# Substitutions in a nanobody against ribosome-binding factor A

The nanobody covers a surface of ribosome-binding factor A from Pseudomonadota where a helix, a strand and neighboring loops meet. The helix offers charged and polar side chains, the strand offers backbone hydrogen-bonding groups, and the loops contribute hydrophobic surface.

Target sequence: MPNDFSRTDRIAEQIKRELAVLISNHVKDPRVGMVSILDVKVTKDLSQAKVYFDTLQVESHDECEKGLNRAAGFLRRELGRAIKLRLTPSLQFIYDDTELKANQLSHIIDQAVASDHHSNNTD

Starting nanobody: QLQLVESGGGLVQAGGSMRLSCAASGFSDINGAGWHRQAPGKQRELVAKIGNDITIYDDSVKGRFTISRDNTKNTVYLQMNSLKVEDTAVYYCPARVWESSRTYFYWGQGTQVTVSS

Predicted starting complex, target first:
């Protein structure tokens, strides 16, 4: 059974997963491009969600942020349908270059280089 | 084994056509699909993106390029017609995968497209 402490974390996780799908499948704004959702922080009353993202178009991250925030109302409606929440939080998209540069982009680059067909023992 | 391979590039004369393929294997949950390109000395740019209900093209390629995908083969295609010298670039189809509570982007080696005048 979820408790109040873990409820916002569970909902944030659902939002994170669903938003990545919704953006990828439905957002028409060409400024948005390819986007990954890094973290979601939801207020306890579920009224607001800050959505931290990165983008493959690093040099145009400002335009991506503008496009995502312009689509926020649409995404909020789609999110409400997908998760079936009693209240759907308003969304604010925030570009997070700290994770892109220090953690996720470096990790993805390392994995892409490592994926150059290294055999691994699976047993 | 995770593997992402772009292919189909080469040398082509202006006005010609070429079809690129991006094959993904070992991915069980891929989220999103698209093609990017990077010309020498230029920044990487989105060429085309395909979702369930939408396709998006950069203005410079609209009407000439077509993105498609075959989900049964985990393969994304880019058909390029009426090629121009300005289309010369390395073309990538990075994959976004869901792992636990995060997404990651994987990049292949890319495939070189060279359009001669």
């Amino acid at each position: 059974m979820p408790n109040d402490f873990s409820r916002t974390d569970r909902i944030a996780e659902q939002i994170k997963r669903e938003l990545a799908v919704l953006i990828s499948n439905h957002v028409k704004d060409p400024r948005v491009g390819m986007v990954s959702i890094l973290d979601v922080k939801v207020t306890k009353d579920l009224s607001q969600a800050k959505v931290y993202f990165d983008t493959l178009q690093v040099e145009s991250h400002d335009e991506c942020e503008k496009g995502l925030n312009r689509a926020a109302g649409f995404l909020r409606r789609e999110l409400g349908r997908a998760i079936k929440l009693r209240l759907t939080p308003s969304l604010q998209f925030i570009y997070d270059d700290t994770e892109l540069k220090a953690n996720q982009l470096s990790h993805i680059i390392d994995q892409a280089v490592a994926s150059d067909h290294h055999s691994n023992n699976t047993d | 084994q995770l593997q992402l391979v772009e292919s189909g590039g080469g040398l082509v004369q202006a006005g010609g056509s070429m079809r690129l393929s991006c094959a993904a294997s070992g991915f069980s949950d891929i989220n999103g699909a698209g093609w990017h390109r990077q010309a020498p000395g230029k920044q990487r740019e989105l060429v085309a993106k395909i979702g369930n209900d939408i396709t998006i093209y950069d203005d410079s390629v609209k009407g000439r390029f077509t993105i498609s995908r075959d989900n049964t083969k985990n393969t994304v295609y880019l058909q390029m017609n009426s090629l121009k010298v300005e289309d010369t670039a390395v073309y990538y189809c990075p994959a976004r995968v869901w792992e636990s509570s995060r997404t990651y982007f994987y990049w292949g080696q890319g495939t070189q497209v060279t359009v001669s005048s």

All structures and binding outcomes here are computed predictions, and none is measured in an assay. Numbering is sequential along each chain and follows no antibody scheme.

Initially, the nanobody's CDR2 loop lies along the target from S24 to G33. Its CDR3 reaches target K16 and R17 on the helix and a patch formed by M34, V35, S36 and L56, while its framework meets target M34, L56, Q57 and E59. Each candidate is made from, and compared with, the best design so far, called the parent.

## A33E

For A33E, the model expects binding to rise. In CDR1, A33 only grazes target M34. The longer glutamate packs against that methionine and forms a hydrogen bond with target S24. Its combination of a nonpolar stem and a polar tip probably suits a position within reach of both residues. This candidate becomes the parent.

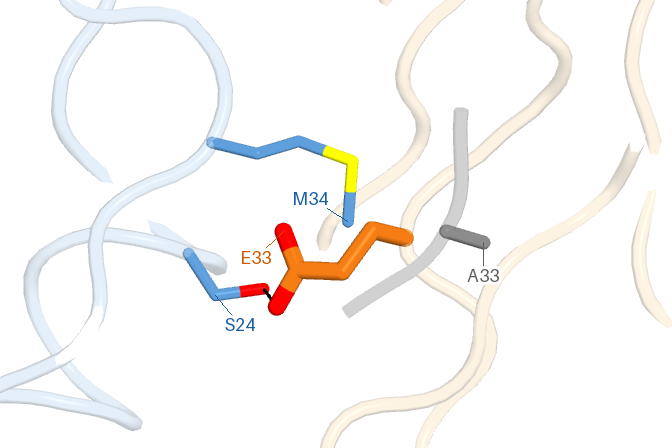
A33E beside target S24 and M34, with the old side chain in gray, the new one in orange and target residues in blue. The close-ups each come from a single predicted structure, whose polar contacts are dashed; only those that persist from model to model count as bonds in the text.

## D53W/W98D

Once D53W/W98D is made, the predicted interaction is severely undermined. In the parent, D53 in CDR2 hydrogen-bonds to target H26, and W98 in CDR3 rests against target K16 and R17. The candidate has no reliable placement. Aspartate might complement those basic residues in charge, but it lacks tryptophan's broad packing surface. Either substitution could be responsible, and neither is kept.

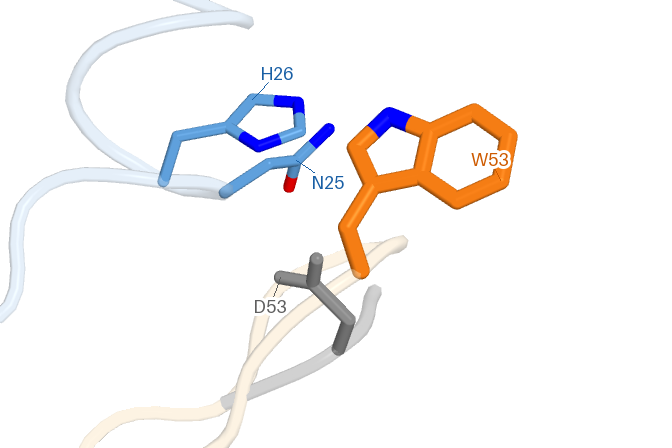
D53W beside target N25 and H26.

## S101G/F105L

The bottom line on S101G/F105L is much poorer predicted binding. In the parent's CDR3, S101 hydrogen-bonds to target E13 and, through its backbone, to K16, while F105 covers target M34, V35, S36 and L56. Glycine removes a hydroxyl and loosens the backbone, and leucine offers less surface than phenylalanine. Either change may explain why the model cannot settle on a pose. The parent stays.

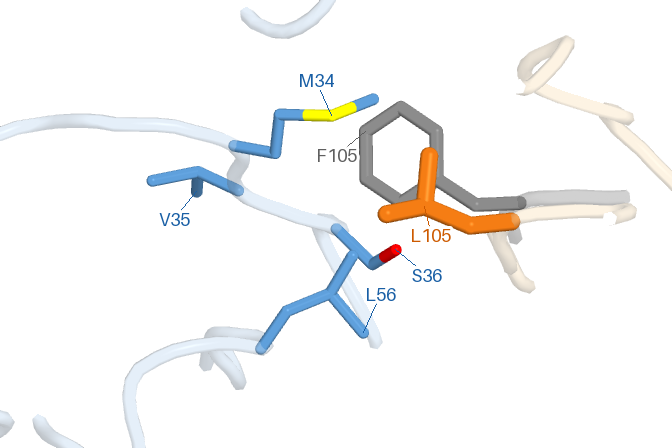
F105L laid onto the parent's pose, with target M34, V35, S36 and L56.

## N52S/F105L

The computed effect of N52S/F105L is unfavorable for binding. N52 in CDR2 normally lies against target N25 and hydrogen-bonds to it through the backbone. Serine shortens that side chain while leucine again replaces the CDR3 ring over the hydrophobic patch. Reduced packing is a plausible cause, although the new pose is too uncertain to show it. The pair is set aside.

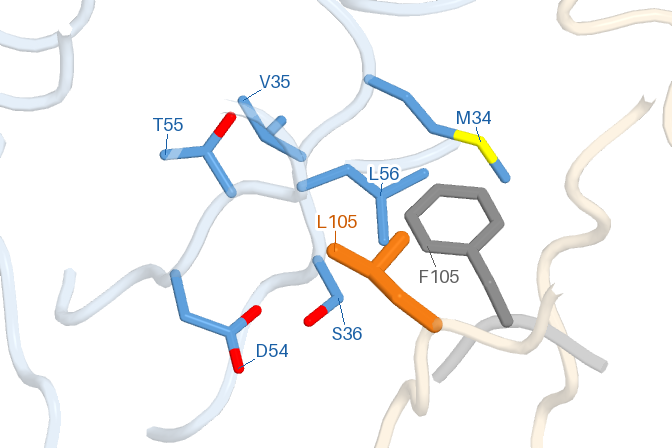
F105L among target M34, V35, S36, D54, T55 and L56.

## D53L/Y104Q

For D53L/Y104Q, the model expects binding to fall sharply. Leucine cannot reproduce the hydrogen bond from D53 to target H26. Y104 in CDR3 only brushes target S36, so its contacts explain little, though its ring might support the loop's shape. No dependable complex emerges, and the parent is retained.

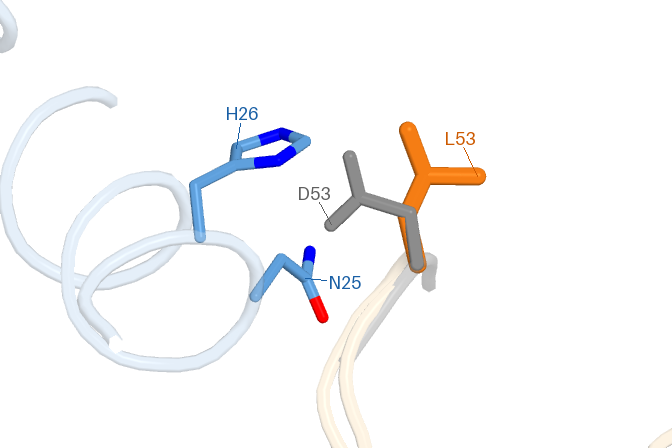
D53L superimposed on the parent's pose, near target N25 and H26.

## P94D/Y104Q

With P94D/Y104Q in place, the modelled interaction is greatly weakened. Both CDR3 residues make only marginal contact in the parent, P94 with target M34 and Y104 with target S36. Those contacts do not explain the loss of a well-defined pose. A disturbed loop or a charge near hydrophobic surface might, but the pair cannot distinguish these causes. Neither substitution is kept.

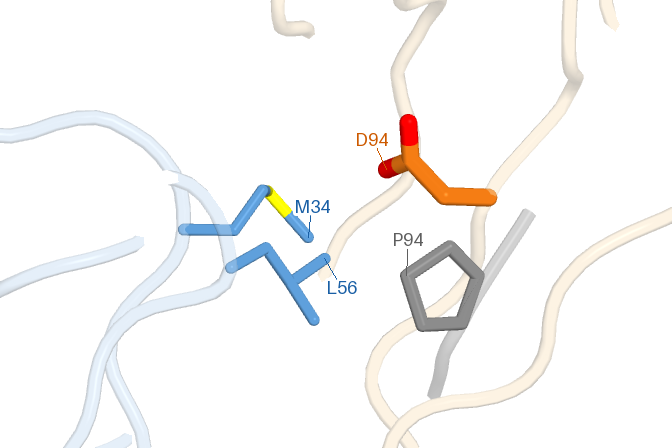
P94D near target M34 and L56.

## K49F/S101D

The verdict on K49F/S101D is far poorer predicted binding. In CDR2, K49 lies against target S24 and donates a hydrogen bond to the backbone of target I23, which a phenyl ring cannot do. In CDR3, aspartate puts a negative charge where serine bonds to target E13, possibly causing repulsion. The candidate's placement is uncertain, and the parent stands.

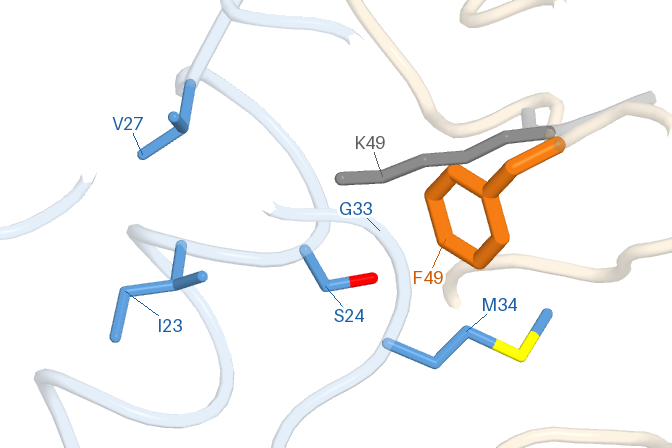
K49F among target I23, S24, V27, G33 and M34.

## S101D/F105V

The predicted effect of S101D/F105V is strongly unfavorable. Aspartate again replaces the serine that bonds to acidic target E13, and the short, branched valine is unlikely to span target M34, V35, S36 and L56 as F105 does. Without a trustworthy pose, both explanations remain inferences. The parent is unchanged.

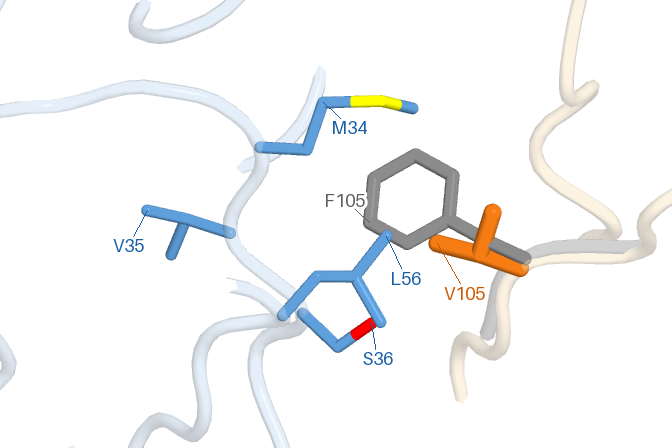
F105V laid onto the parent's pose, with target M34, V35, S36 and L56.

## D53L/I56Q

For D53L/I56Q, the model expects binding to fall. In CDR2, L53 trades the hydrogen bond to target H26 for packing against N25 and H26. Q56 keeps isoleucine's contact with target K28 and adds a hydrogen bond to its backbone. Elsewhere, binder D29 gains a salt bridge with target R17, and the backbone of binder T103 bonds to target S36.

These gains do not explain the decline, which shows that added contacts need not improve a design. The pair is dropped. Because D53L permits a defined pose here, Y104Q may have contributed to the larger loss in D53L/Y104Q.

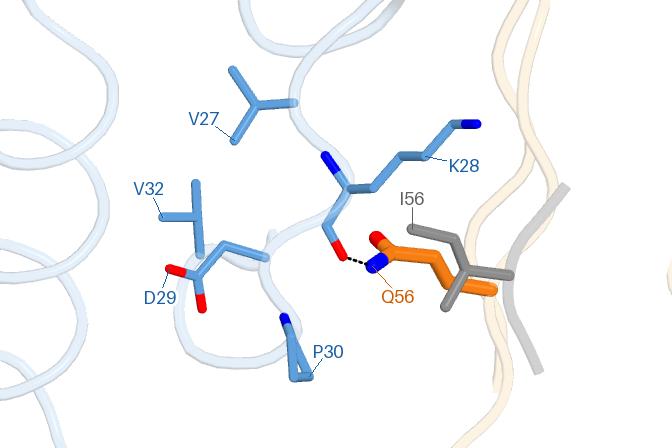
I56Q beside target V27, K28, D29, P30 and V32.

## T103I/F105L

Once T103I/F105L is made, the computed interaction is badly undermined. T103 in CDR3 touches target A20 and hydrogen-bonds to the backbone of target I37 in the strand. Isoleucine keeps threonine's branching but lacks its hydroxyl, so this candidate may lose a polar anchor along with the aromatic packing of F105. It cannot be placed reliably and is not carried forward.

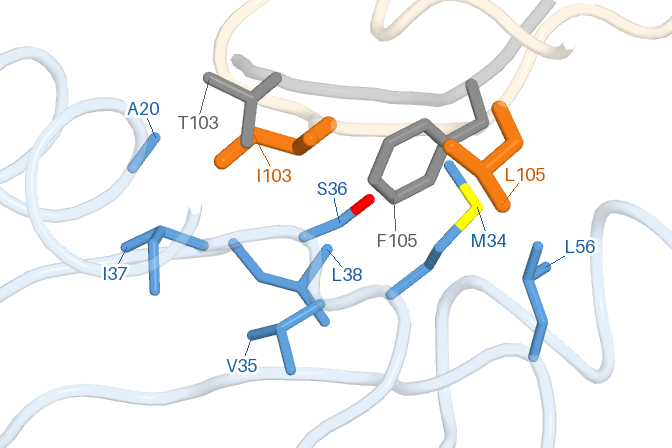
T103I/F105L laid onto the parent's pose, with target A20, M34, V35, S36, I37, L38 and L56.

## I56N/R102T

The bottom line on I56N/R102T is essentially unchanged predicted binding. N56 replaces packing against target K28 with a hydrogen bond to its backbone. In CDR3, R102 gives up a salt bridge with target E99, and threonine finds no lasting partner. The original contacts may be dispensable, or a gain may offset a loss. The parent remains.

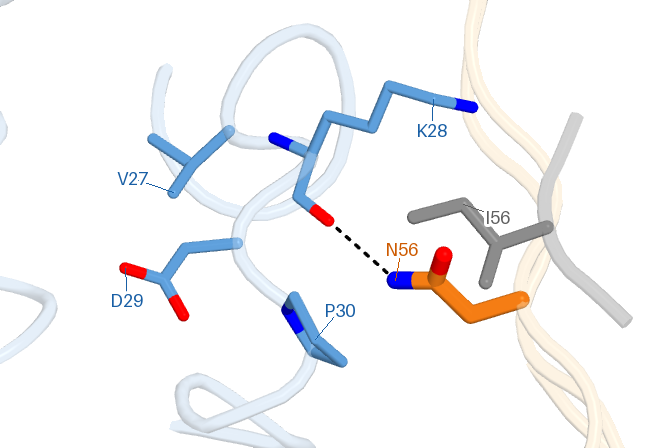
I56N beside target V27, K28, D29 and P30.

## D53W/F105W

The modelled effect of D53W/F105W is highly unfavorable for binding. Tryptophan replaces both the aspartate bonded to target H26 and the phenylalanine seated against target M34, V35, S36 and L56, and no convincing pose results. Position 105 stays aromatic, but its larger ring may not fit. D53W could equally be responsible, and both are discarded.

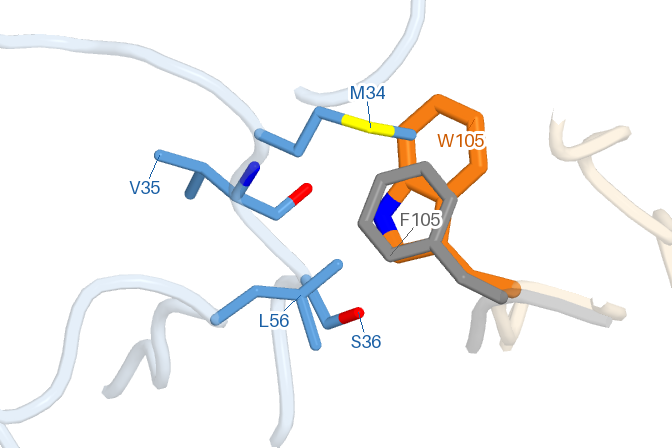
F105W superimposed on the parent's pose, with target M34, V35, S36 and L56.

## P94L

For P94L, the model expects binding to drop steeply. Here the loss belongs to a single substitution, yet proline's faint contact with target M34 does not account for it. Both leucine and, in the earlier pair, aspartate leave the complex poorly defined. Proline's compact ring and restricted backbone may therefore help to shape the base of CDR3. The parent keeps P94.

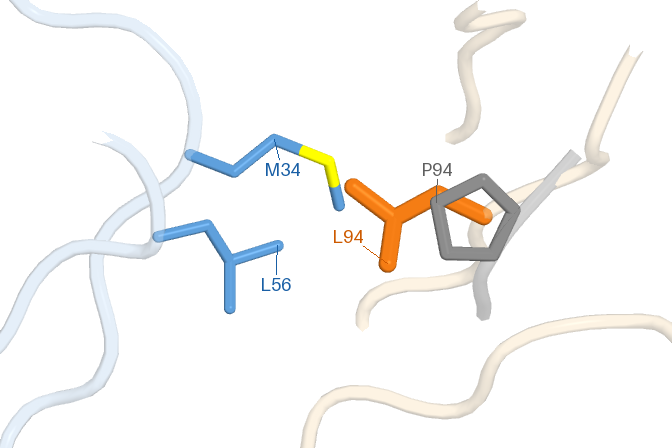
P94L laid onto the parent's pose, near target M34 and L56.

## E33M/F105L

After E33M/F105L, the predicted interaction is much weaker. Methionine might still pack against target M34, but it is a poor replacement for the glutamate that hydrogen-bonds to target S24. Leucine also removes the ring of F105 from the hydrophobic patch, so the costs cannot be separated. The pose is unresolved, and the parent is retained.

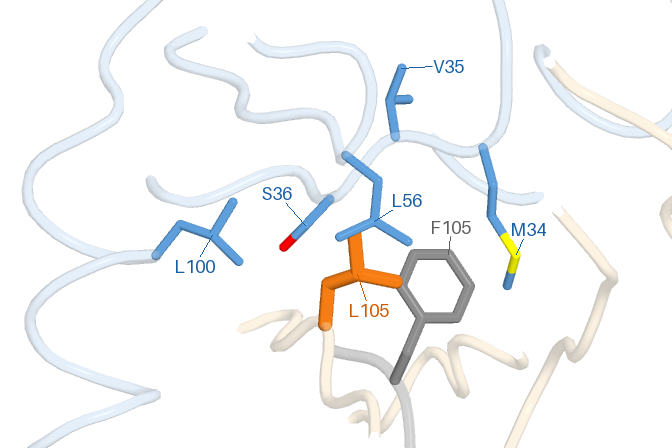
F105L among target M34, V35, S36, L56 and L100.

## N52I/R96L

The verdict on N52I/R96L is improved predicted binding. I52 forms a backbone-to-backbone hydrogen bond with target N25 and extends its packing to H26. In CDR3, R96 lies against target A20, whereas L96 meets target S36. Binder T103 gains backbone and side-chain hydrogen bonds to that serine, and framework H36 gains contact with target L56.

A smaller, uncharged residue at 96 may let CDR3 settle against the strand, though the added packing at 52 could matter as much. Both substitutions enter the parent.

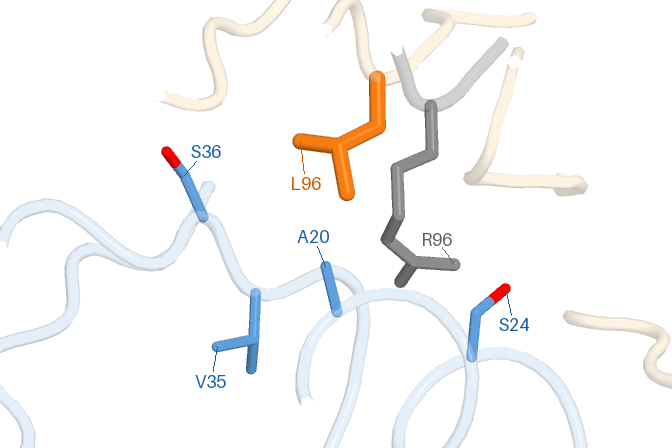
R96L among target A20, S24, V35 and S36.

## K49Q/T103N

The computed effect of K49Q/T103N is favorable for binding. K49 hydrogen-bonds to the target backbone at I23 and G33, while Q49 does so at S24 and M34 and still touches G33. N103 preserves threonine's backbone bond to target S36 and its bond to the backbone of I37, but loses the side-chain bond to S36. Amides both donate and accept hydrogen bonds, which may suit these exposed backbone groups.

The nanobody also shifts. Its D29 gains a salt bridge with target R17, L96 reaches target V35, and R102 bonds to target S36. Framework H36 and L46 lose contact with target M34 and Q57, respectively, and I52 loses its backbone-to-backbone bond with target N25. The benefit may lie in this whole rearrangement, and the candidate becomes the parent.

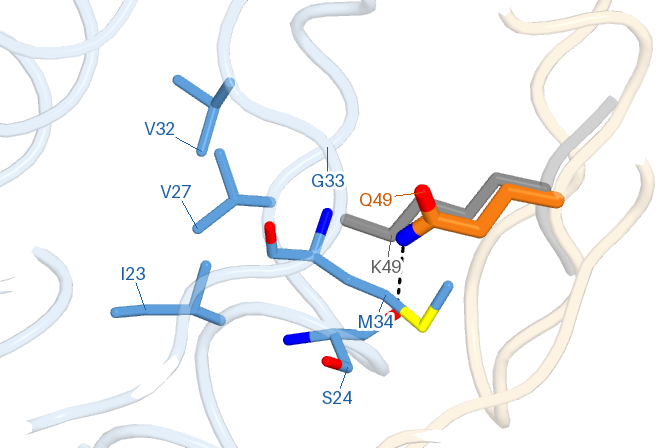
K49Q among target I23, S24, V27, V32, G33 and M34.

## N31D/G51Y

For N31D/G51Y, the model expects binding to rise. In CDR1, N31 rests against target V21, whereas D31 forms a salt bridge with target R17 and bonds through its backbone to S24. In CDR2, G51 scarcely reaches target S24 and N25, while tyrosine packs against both. Charge pairing and fuller coverage of the helix plausibly contribute.

The pose shifts again, bringing binder W98 against target A20. Binder I52 loses its packing and backbone bond with target N25, and D53 loses its bond to target H26. Both substitutions are kept.

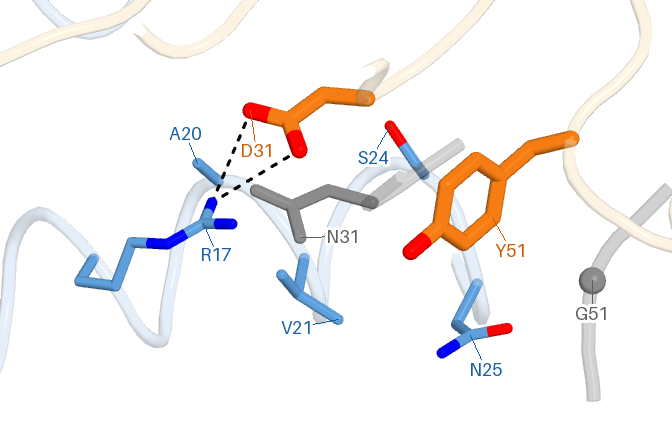
N31D/G51Y beside target R17, A20, V21, S24 and N25.

## N31D/A33E/K49Q/G51Y/N52I/R96L/T103N

This last candidate is the best of the series, with a confidently modelled interface and far better predicted binding than the starting nanobody.

Final sequence: QLQLVESGGGLVQAGGSMRLSCAASGFSDIDGEGWHRQAPGKQRELVAQIYIDITIYDDSVKGRFTISRDNTKNTVYLQMNSLKVEDTAVYYCPALVWESSRNYFYWGQGTQVTVSS

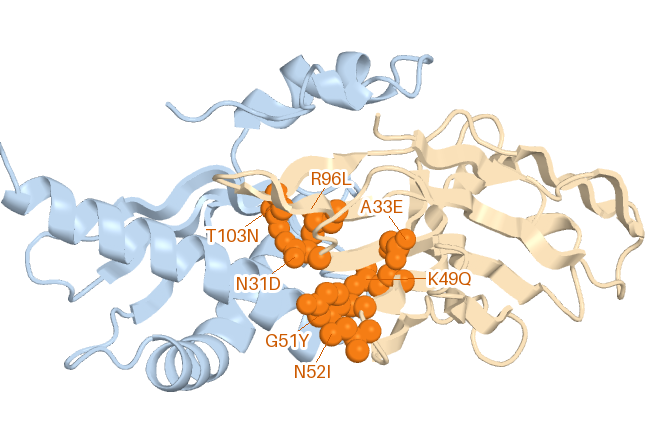
The final complex, with the target in pale blue, the binder in pale orange and side chains that differ from the start as orange spheres.

The predictions favor hydrophobic coverage of the target patch around M34, V35, S36 and L56, supplied by binder F105, L96 and P94 with framework H36 and W107 alongside. Against the helix, they favor an acidic residue at binder position 31 to meet target R17, and aromatic side chains at 51 and 98. Exposed target backbone suits the amides of binder Q49 and N103, while S101 and R102 add hydrogen bonds to target K16 and S36. Glutamate is preferred to alanine at binder position 33, although its early contacts are not evident in the final pose.

The predictions argue against replacing binder P94, and every candidate that changes F105 fares worse, whether the side chain shrinks or grows. They also discourage aspartate at 98 or 101, phenylalanine at 49, large hydrophobic residues at 53 and glutamine at 104. Only A33E and P94L are examined alone, so the other preferences rest on paired substitutions and modelled contacts.